User: The target is a bacterial 2Fe-2S ferredoxin-type domain-containing protein.

Target sequence: MAAELEAFQVTFLLPSGEQPTIPIGREEHIWDAASAAGIKLPAMCHQGYCLTCSARLVDGGEVDQTDSLVYYPEDRDAGFVLPCTGKPRSDLRLRTHQAKQMREFRKGRKLIAPYSWSEE

Starting antibody Fv, with heavy (HC) and light (LC) chains each numbered sequentially: VH: EVQLVQSGAEVKKPGSSVKVSCKASGGIFRDSIISWVRQAPGQGLEWMGGILVLVGKTNYAQKFQGRVTITADESTSTAYMELSSLRSEDTAVYYCARIDIMSPSNAFDSWGQGTLVTVSS VL: NFMLTQPHSVSESPGKTVTISCTRSSGSIGNYPVYWYQQRPGSAPTTVIYRDDKRPSGVPDRFSGSIDSSSNSASLTISGLKTEDEADYYCQSDESKRPGIVFGGGTKLTVL

Predicted structure:
């Protein structure tokens, strides 16, 4: 099936200012593909609940988050992505290292806002 | 501090099922991932699966997919693991263990005492 | 899937230092948190190290964890060995491609 072989261009906006772009298959988890390409991203649980891996879409795009244990419609509407369990469904530009922002967003909406192990 | 207390030892025949309970006290049960880990005699630890209580979502190790069912009951703060089609190789001590999803440690912060399940004809 | 390989057994005298290794077969060990568990005979495991090198409350500071990216391994180091440290020790890390938890095969520590 052509859709199952489809890959998307994913750009990571890193805190360093670097913006690497790699192709990621539609059935690959974004974090795993980044790691295989030598791009260092935060993670802890790899199950989509701890928010450590949080990123945010910059220019729209679609990510399949159905593998995530805790991911709310509010998160999707705000453009938050959990790359550890997320699979691309379009080309993406992701601002990485967004755990603090996603936690504050969740708290403001009284949603569960788990800690991340990368909080300084 | 969270404590996990499991149901007592069981002796089962091959082909039957066993259901082990894990009652939590302390902490906030809905914020838990309850994992099940077994240990055959003289062997190491083997993760079977777990449940995030908040949403009832389960993950199972591939080896046990189709034979294990993990559930949770918030009203009693109790998680359950049911293993079907038992074989002699399923003889083991079965542990439950908890992760608090609100904790930055992401570590098991409590383990049950273990439940010996013996499968013999 | 990946494996975590530990030595089957290690032994050392009281007061000395022992190091237990945990080598990851695929994927970089530095990309996934490593946990260490102590299990005394007849007892449930207890966590002695979480997230590579951190100790839960109540675990003595003579227990330490470390990561060596060049050998793709983690280590549990126990200094000032006591006879009460005699136990099985397991490392644990996560699968890279699916949600899941993998334990090492375990190491029996004998304190003689």
């Amino acid at each position: 099936m052509a859709a199952e072989l489809e890959a998307f261009q994913v750009t990571f906006l890193l805190p360093s200012g670097e913006q690497p772009t790699i192709p990621i298959g539609r059935e690959e988890h974004i974090w795993d593909a980044a790691s295989a390409a030598g791009i260092k991203l935060p993670a802890m649980c790899h199950q989509g609940y701890c928010l450590t891996c949080s990123a945010r879409l910059v220019d729209g795009g679609e990510v399949d988050q159905t593998d995530s244990l805790v991911y709310y419609p509010e998160d999707r509407d705000a453009g938050f992505v959990l790359p550890c369990t997320g699979k691309p469904r379009s080309d993406l530009r992701l601002r990485t290292h967004q755990a603090k922002q996603m936690r504050e967003f969740r708290k403001g909406r009284k949603l569960i806002a788990p800690y991340s192990w990368s909080e300084e | 501090e969270v404590q996990l207390v499991q149901s007592g030892a069981e002796v089962k025949k091959p082909g039957s099922s066993v259901k082990v309970s894990c009652k939590a006290s302390g902490g906030i049960f809905r914020d838990s991932i309850i994992s099940w880990v077994r240990q055959a005699p003289g062997q190491g630890l083997e993760w079977m699966g777990g449940i995030l209580v908040l949403v009832g979502k389960t993950n199972y190790a591939q080896k046990f997919q189709g034979r294990v069912t993990i559930t949770a009951d918030e009203s009693t703060s109790t998680a359950y693991m049911e293993l079907s089609s038992l074989r002699s190789e399923d003889t083991a001590v079965y542990y439950c263990a908890r992760i608090d999803i609100m904790s930055p440690s992401n570590a098991f912060d409590s383990w049950g005492q273990g439940t010996l399940v013996t499968v013999s004809s | 899937n990946f494996m975590l390989t530990q030595p089957h057994s290690v032994s050392e005298s009281p007061g000395k230092t022992v190091t237990i290794s945990c080598t990851r077969s695929s994927g970089s060990i530095g990309n996934y948190p490593v946990y260490w568990y102590q299990q005394r005979p007849g007892s449930a495991p207890t966590t002695v190290i979480y997230r590579d090198d951190k100790r839960p409350s109540g675990v003595p500071d003579r227990f330490s964890g470390s990561i060596d990216s060049s050998s793709n391994s983690a280590s549990l180091t126990i200094s000032g060995l006591k006879t009460e440290d005699e136990a099985d020790y397991y490392c644990q890390s996560d699968e890279s491609k699916r949600p899941g938890i993998v334990f090492g095969g375990g190491t029996k520590l004998t304190v003689l």

The structures and binding effects are computed rather than measured, so they may be mistaken. What does LC S96I do?

Advisor: Predicted affinity falls sharply. LC Ser96, in CDR-L3, only grazes target Asp32, and with isoleucine the antibody cannot be placed reliably on the target. A branched, nonpolar side chain may be a poor neighbor for that carboxylate, though there are no dependable new contacts to check this against.

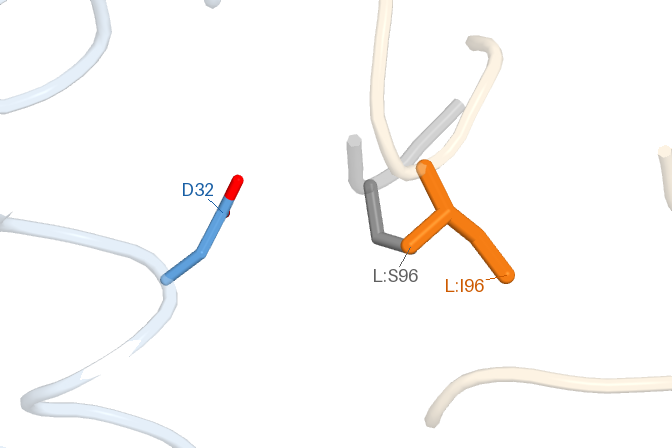
LC S96I beside target Asp32, with the old side chain gray, the new one orange and the target blue. Here and below, any dashes link polar atoms that lie close in one sampled model; the description keeps to bonds found in a majority of the models.

User: What about LC P99T?

Advisor: It is predicted to be tolerated, with no gain, so the starting design stays. LC Pro99 in CDR-L3 lightly brushes target His46 and Gln47, while threonine makes no lasting contact. The proline seems to contribute little in this setting.

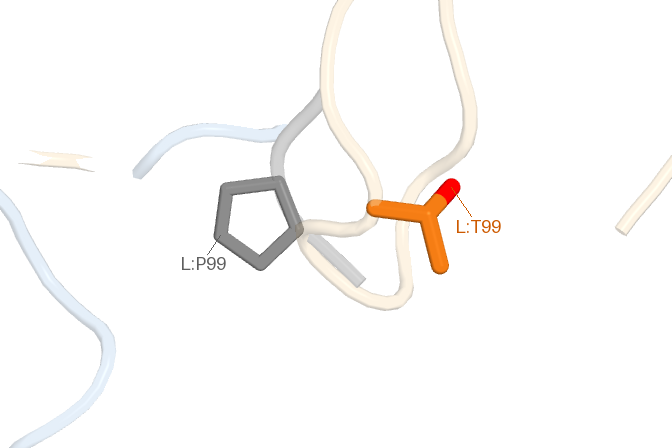
LC P99T, with the old binder laid onto the new pose and no target residue near enough to draw.

User: How does HC K57H/LC P33Y fare?

Advisor: The pair is predicted to be damaging. HC Lys57 in CDR-H2 hydrogen-bonds to the backbone of target Thr66 and Ser68 and rests against Leu69, while LC Pro33 in CDR-L1 sits on target Met44. The variant has no reliable binding arrangement. Histidine may lack lysine's reach, or tyrosine may crowd Met44, but the effects cannot be separated.

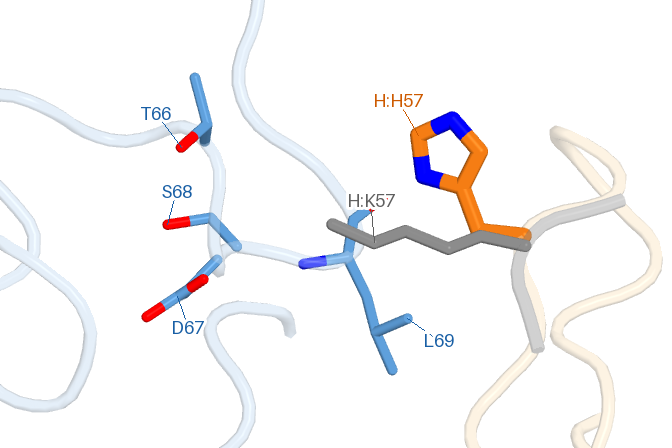
HC K57H with target Thr66, Asp67, Ser68 and Leu69.

User: And HC P104I/LC P33Y?

Advisor: Predicted affinity falls. HC Pro104 in CDR-H3 originally lies against target Tyr115, and with both prolines replaced the binding position is uncertain. Either ring could help hold its loop in shape. LC P33Y is a suspect because it appears in both setbacks, but neither variant isolates it.

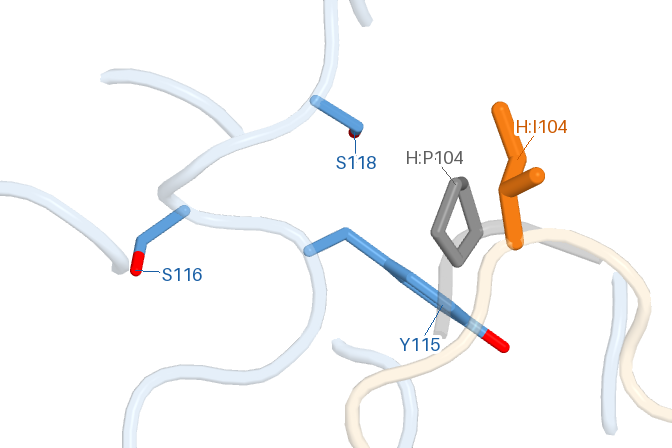
HC P104I with target Tyr115, Ser116 and Ser118.

User: What happens with LC R51Y?

Advisor: This edit is predicted to be severely damaging. LC Arg51 in CDR-L2 lies along target Met44 and Trp117, and the tyrosine variant yields no trustworthy complex. A rigid, broad ring perhaps fits badly where a flexible chain can bend around those residues.

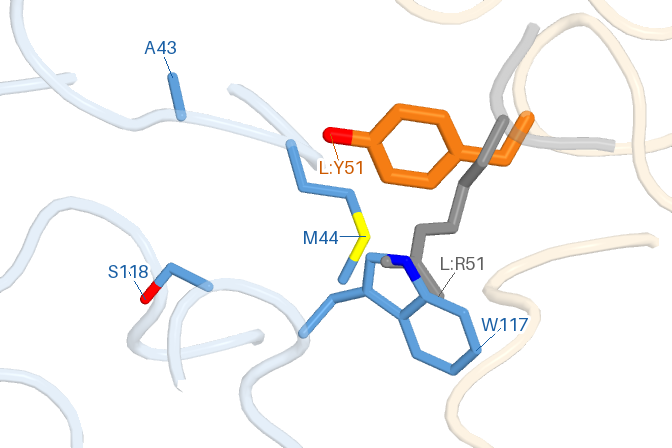
LC R51Y with target Ala43, Met44, Trp117 and Ser118.

User: What about HC S105T/LC R51T?

Advisor: Predicted affinity falls here too. HC Ser105 in CDR-H3 has no persistent target contact, and the variant cannot be positioned with confidence. Threonine at LC position 51 may be too short to cover target Met44 as arginine does, although the HC edit could also contribute.

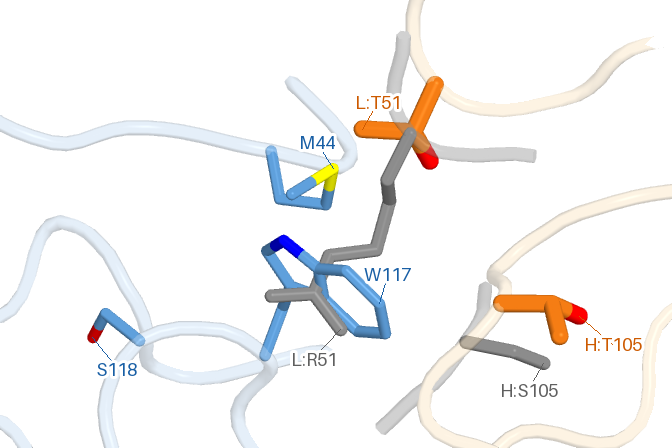
HC S105T/LC R51T with target Met44, Trp117 and Ser118.

User: And HC S105K alone?

Advisor: It is predicted to be damaging, so the starting sequence remains the best design so far. Serine has no stable contact to lose, and the lysine variant's placement is unresolved, so contacts do not explain the result. The loop may simply need a small residue here.

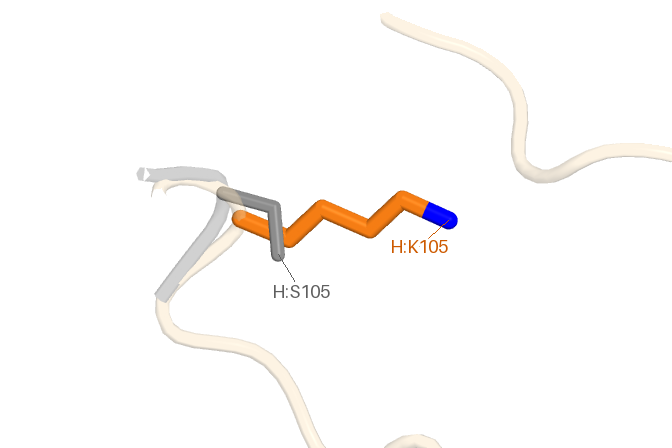
HC S105K, with no target residue close enough to show.

User: What does HC I99K/LC D94N do?

Advisor: Predicted affinity rises greatly, and both edits are carried forward. LC Asp94 in CDR-L3 only skims target Met44 and Cys45, whereas asparagine hydrogen-bonds to the Cys45 backbone and presses against His46. In CDR-H3, HC Lys99 keeps isoleucine's faint contact with target Tyr49 and also brushes Gln47. Elsewhere, LC Lys97 settles against target Asp32 and gains a backbone hydrogen bond to it.

An amide can donate a hydrogen bond where a carboxylate cannot, which makes LC Asn94 a plausible source of the gain. Still, the result belongs to the pair.

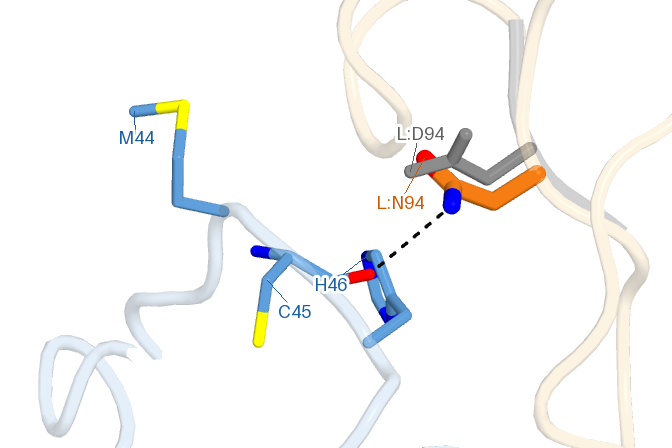
LC D94N with target Met44, Cys45 and His46.

User: On that background, how does HC L52A fare?

Advisor: It is predicted to be advantageous and joins the best design so far. HC Leu52 in CDR-H2 contacts target Leu69 and Val70, and alanine keeps only Leu69. However, HC Val55 now meets target Tyr72, and HC Asn59 meets target Leu69. Trimming one side chain apparently lets its neighbors settle onto this target loop.

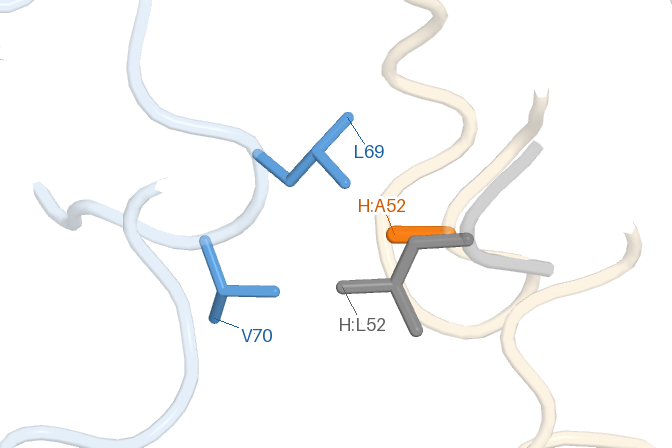
HC L52A with target Leu69 and Val70.

User: What about HC I101L/LC R51L?

Advisor: Predicted affinity is about unchanged, and neither edit is kept. At HC position 101 in CDR-H3, leucine retains target Tyr49 and Ile112 but trades Pro114 for Val70. LC Leu51 holds target Met44 and loses Trp117, so arginine does not seem essential there.

Hydrogen bonds also shift. HC Lys99 gains one to target Tyr49, and LC Ser96 bonds to target His29 and Asp32, while LC Asn31 and Tyr32 lose theirs to target Ser35 and Asp32. The gains and losses may cancel.

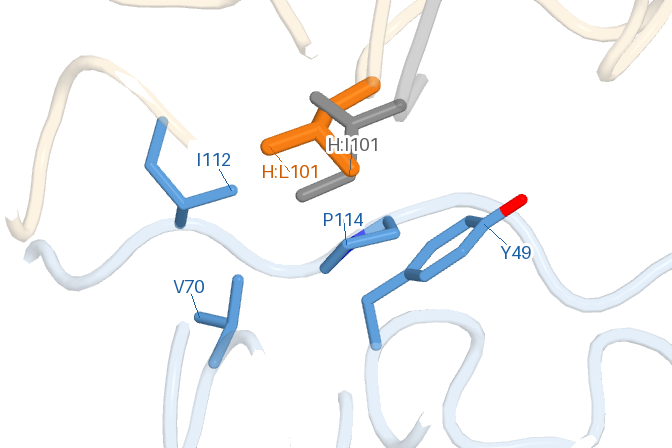
HC I101L with target Tyr49, Val70, Ile112 and Pro114.

User: And LC N94Q/R98G?

Advisor: These CDR-L3 edits are predicted to be damaging. LC Gln94 still lies against target His46 but loses the hydrogen bond to the Cys45 backbone, perhaps because its extra methylene misplaces the amide. LC Arg98 only grazes target His29, and glycine is similarly marginal near His29 and His46, though it could loosen the loop. Farther away, HC Ile101 loses target Pro114 and HC Met102 loses target Ile112. Neither edit can be blamed alone.

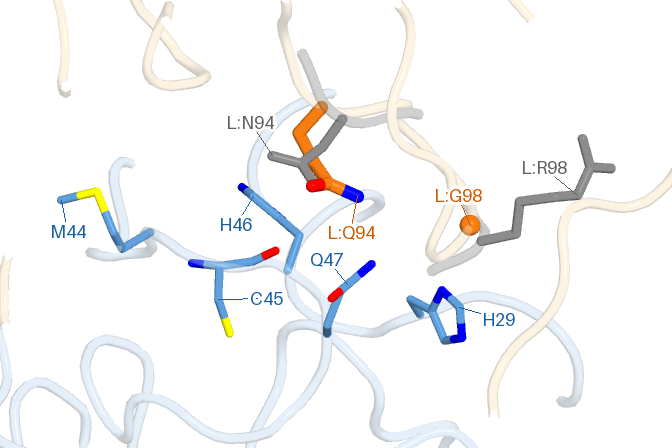
LC N94Q/R98G with target His29, Met44, Cys45, His46 and Gln47.

User: What happens with HC V55Y/LC G100S?

Advisor: The variant is predicted to be tolerated but no better, and is set aside. HC Val55 in CDR-H2 touches target Tyr72, while tyrosine spreads across Val70, Tyr71 and Tyr72 and hydrogen-bonds to the Tyr71 backbone. In CDR-L3, LC position 100 stays at the fringe of target Gln47, and LC Pro99 loses its packing there. More contact at one site need not raise predicted affinity overall.

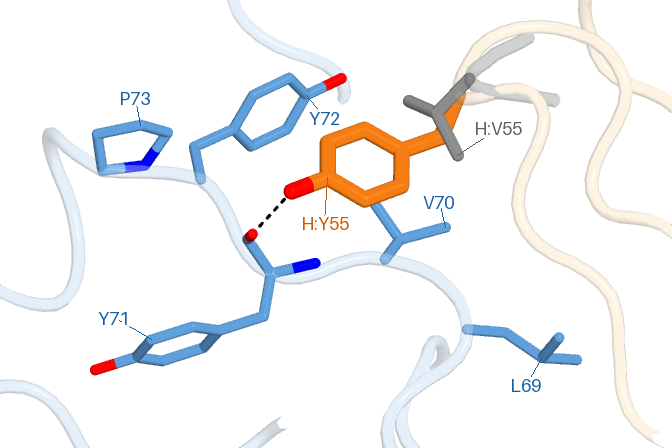
HC V55Y with target Leu69, Val70, Tyr71, Tyr72 and Pro73.

User: How about HC L54I/LC Y32K?

Advisor: Predicted affinity rises, making this the best design so far. In CDR-L1, LC Lys32 keeps tyrosine's contacts with target Trp31 and His46 and replaces its hydrogen bond to Asp32 with a salt bridge. HC position 54 in CDR-H2 meets target Ile112 with either isomer. Backbone hydrogen bonds are lost from LC Asn31 to target His46 and from LC Lys97 to target His29 and Asp32.

Lysine plausibly suits this patch by offering methylenes to the rings and a charge to the acid, but the HC edit may share the credit.

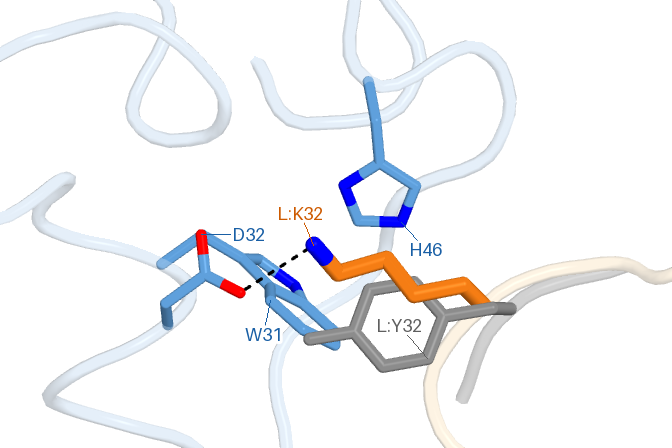
LC Y32K with target Trp31, Asp32 and His46.

User: What does HC I54K/LC S96V do?

Advisor: It is predicted to be damaging. HC Lys54 still reaches target Ile112, but HC Met102 loses its contact with that residue. LC Val96 presses against target Asp32, which serine only approaches. Either edit could be a mismatch, since one puts charge beside a hydrophobic residue and the other puts a nonpolar branch against an acid, echoing LC S96I.

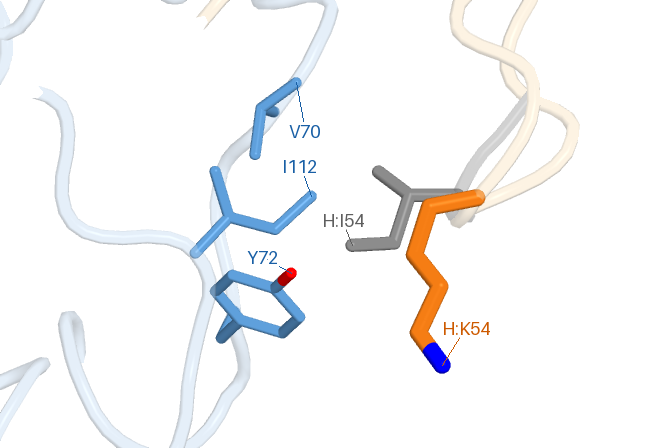
HC I54K with target Val70, Tyr72 and Ile112.

User: And LC K32Y/K97R?

Advisor: Predicted affinity holds about level, so the edits are not adopted. Restoring LC Tyr32 keeps target Trp31 and His46 covered but turns the Asp32 salt bridge back into a hydrogen bond. In CDR-L3, where LC Lys97 only brushes target His29, arginine forms a salt bridge with Glu28 and backbone hydrogen bonds to His29 and Asp32. LC Asn31 regains its backbone bond to target His46, while LC Pro99 loses one to target Gln47. One salt bridge may be compensating for the other.

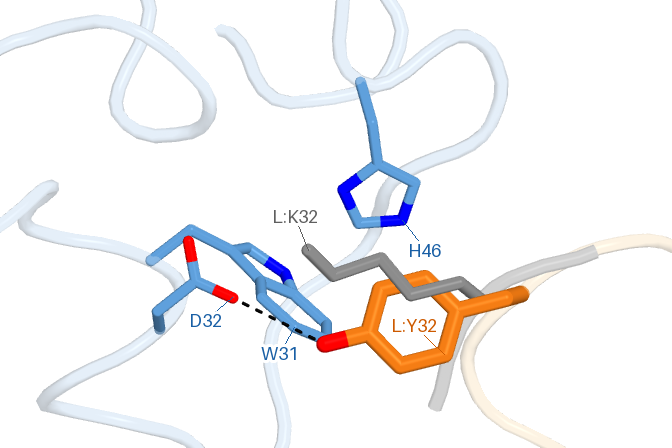
LC K32Y with target Trp31, Asp32 and His46.

User: Which design is best overall?

Advisor: The one carrying HC L52A/L54I/I99K and LC Y32K/D94N. Its predicted affinity is far above that of the start, and its interface is modelled with confidence.

Final sequence: VH: EVQLVQSGAEVKKPGSSVKVSCKASGGIFRDSIISWVRQAPGQGLEWMGGIAVIVGKTNYAQKFQGRVTITADESTSTAYMELSSLRSEDTAVYYCARKDIMSPSNAFDSWGQGTLVTVSS VL: NFMLTQPHSVSESPGKTVTISCTRSSGSIGNKPVYWYQQRPGSAPTTVIYRDDKRPSGVPDRFSGSIDSSSNSASLTISGLKTEDEADYYCQSNESKRPGIVFGGGTKLTVL

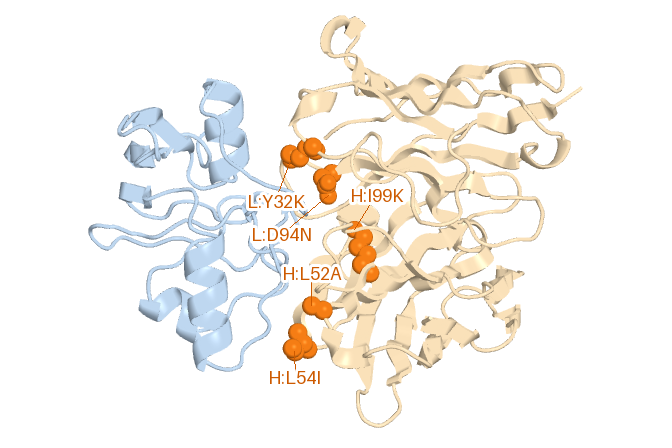
The whole final complex, with the target pale blue, the binder pale orange and side chains that differ from the start as orange spheres.

User: What does this target want from a binder?

Advisor: The predictions favor well-placed polar groups on the light chain: asparagine at LC 94 for the target's Cys45 backbone, and lysine at LC 32 to span Trp31 and His46 and pair with Asp32. Each arrives with a partner edit, HC Lys99 and HC Ile54 respectively, so their individual worth is uncertain. LC Pro33 and a long or aliphatic residue at LC 51, arginine or possibly leucine, cover target Met44.

On the heavy chain, they favor hydrophobic side chains at 54, 101 and 102 against the target's Tyr49 and Ile112 to Pro114 surface. The target loop from Thr66 to Tyr72 suits a small alanine at HC 52, with HC Lys57 reaching its backbone.

They disfavor tyrosine at LC 51, branched nonpolar residues at LC 96 and lysine at HC 105. On weaker evidence from paired edits, they also argue against tyrosine at LC 33, a longer amide at LC 94 and a positive charge at HC 54.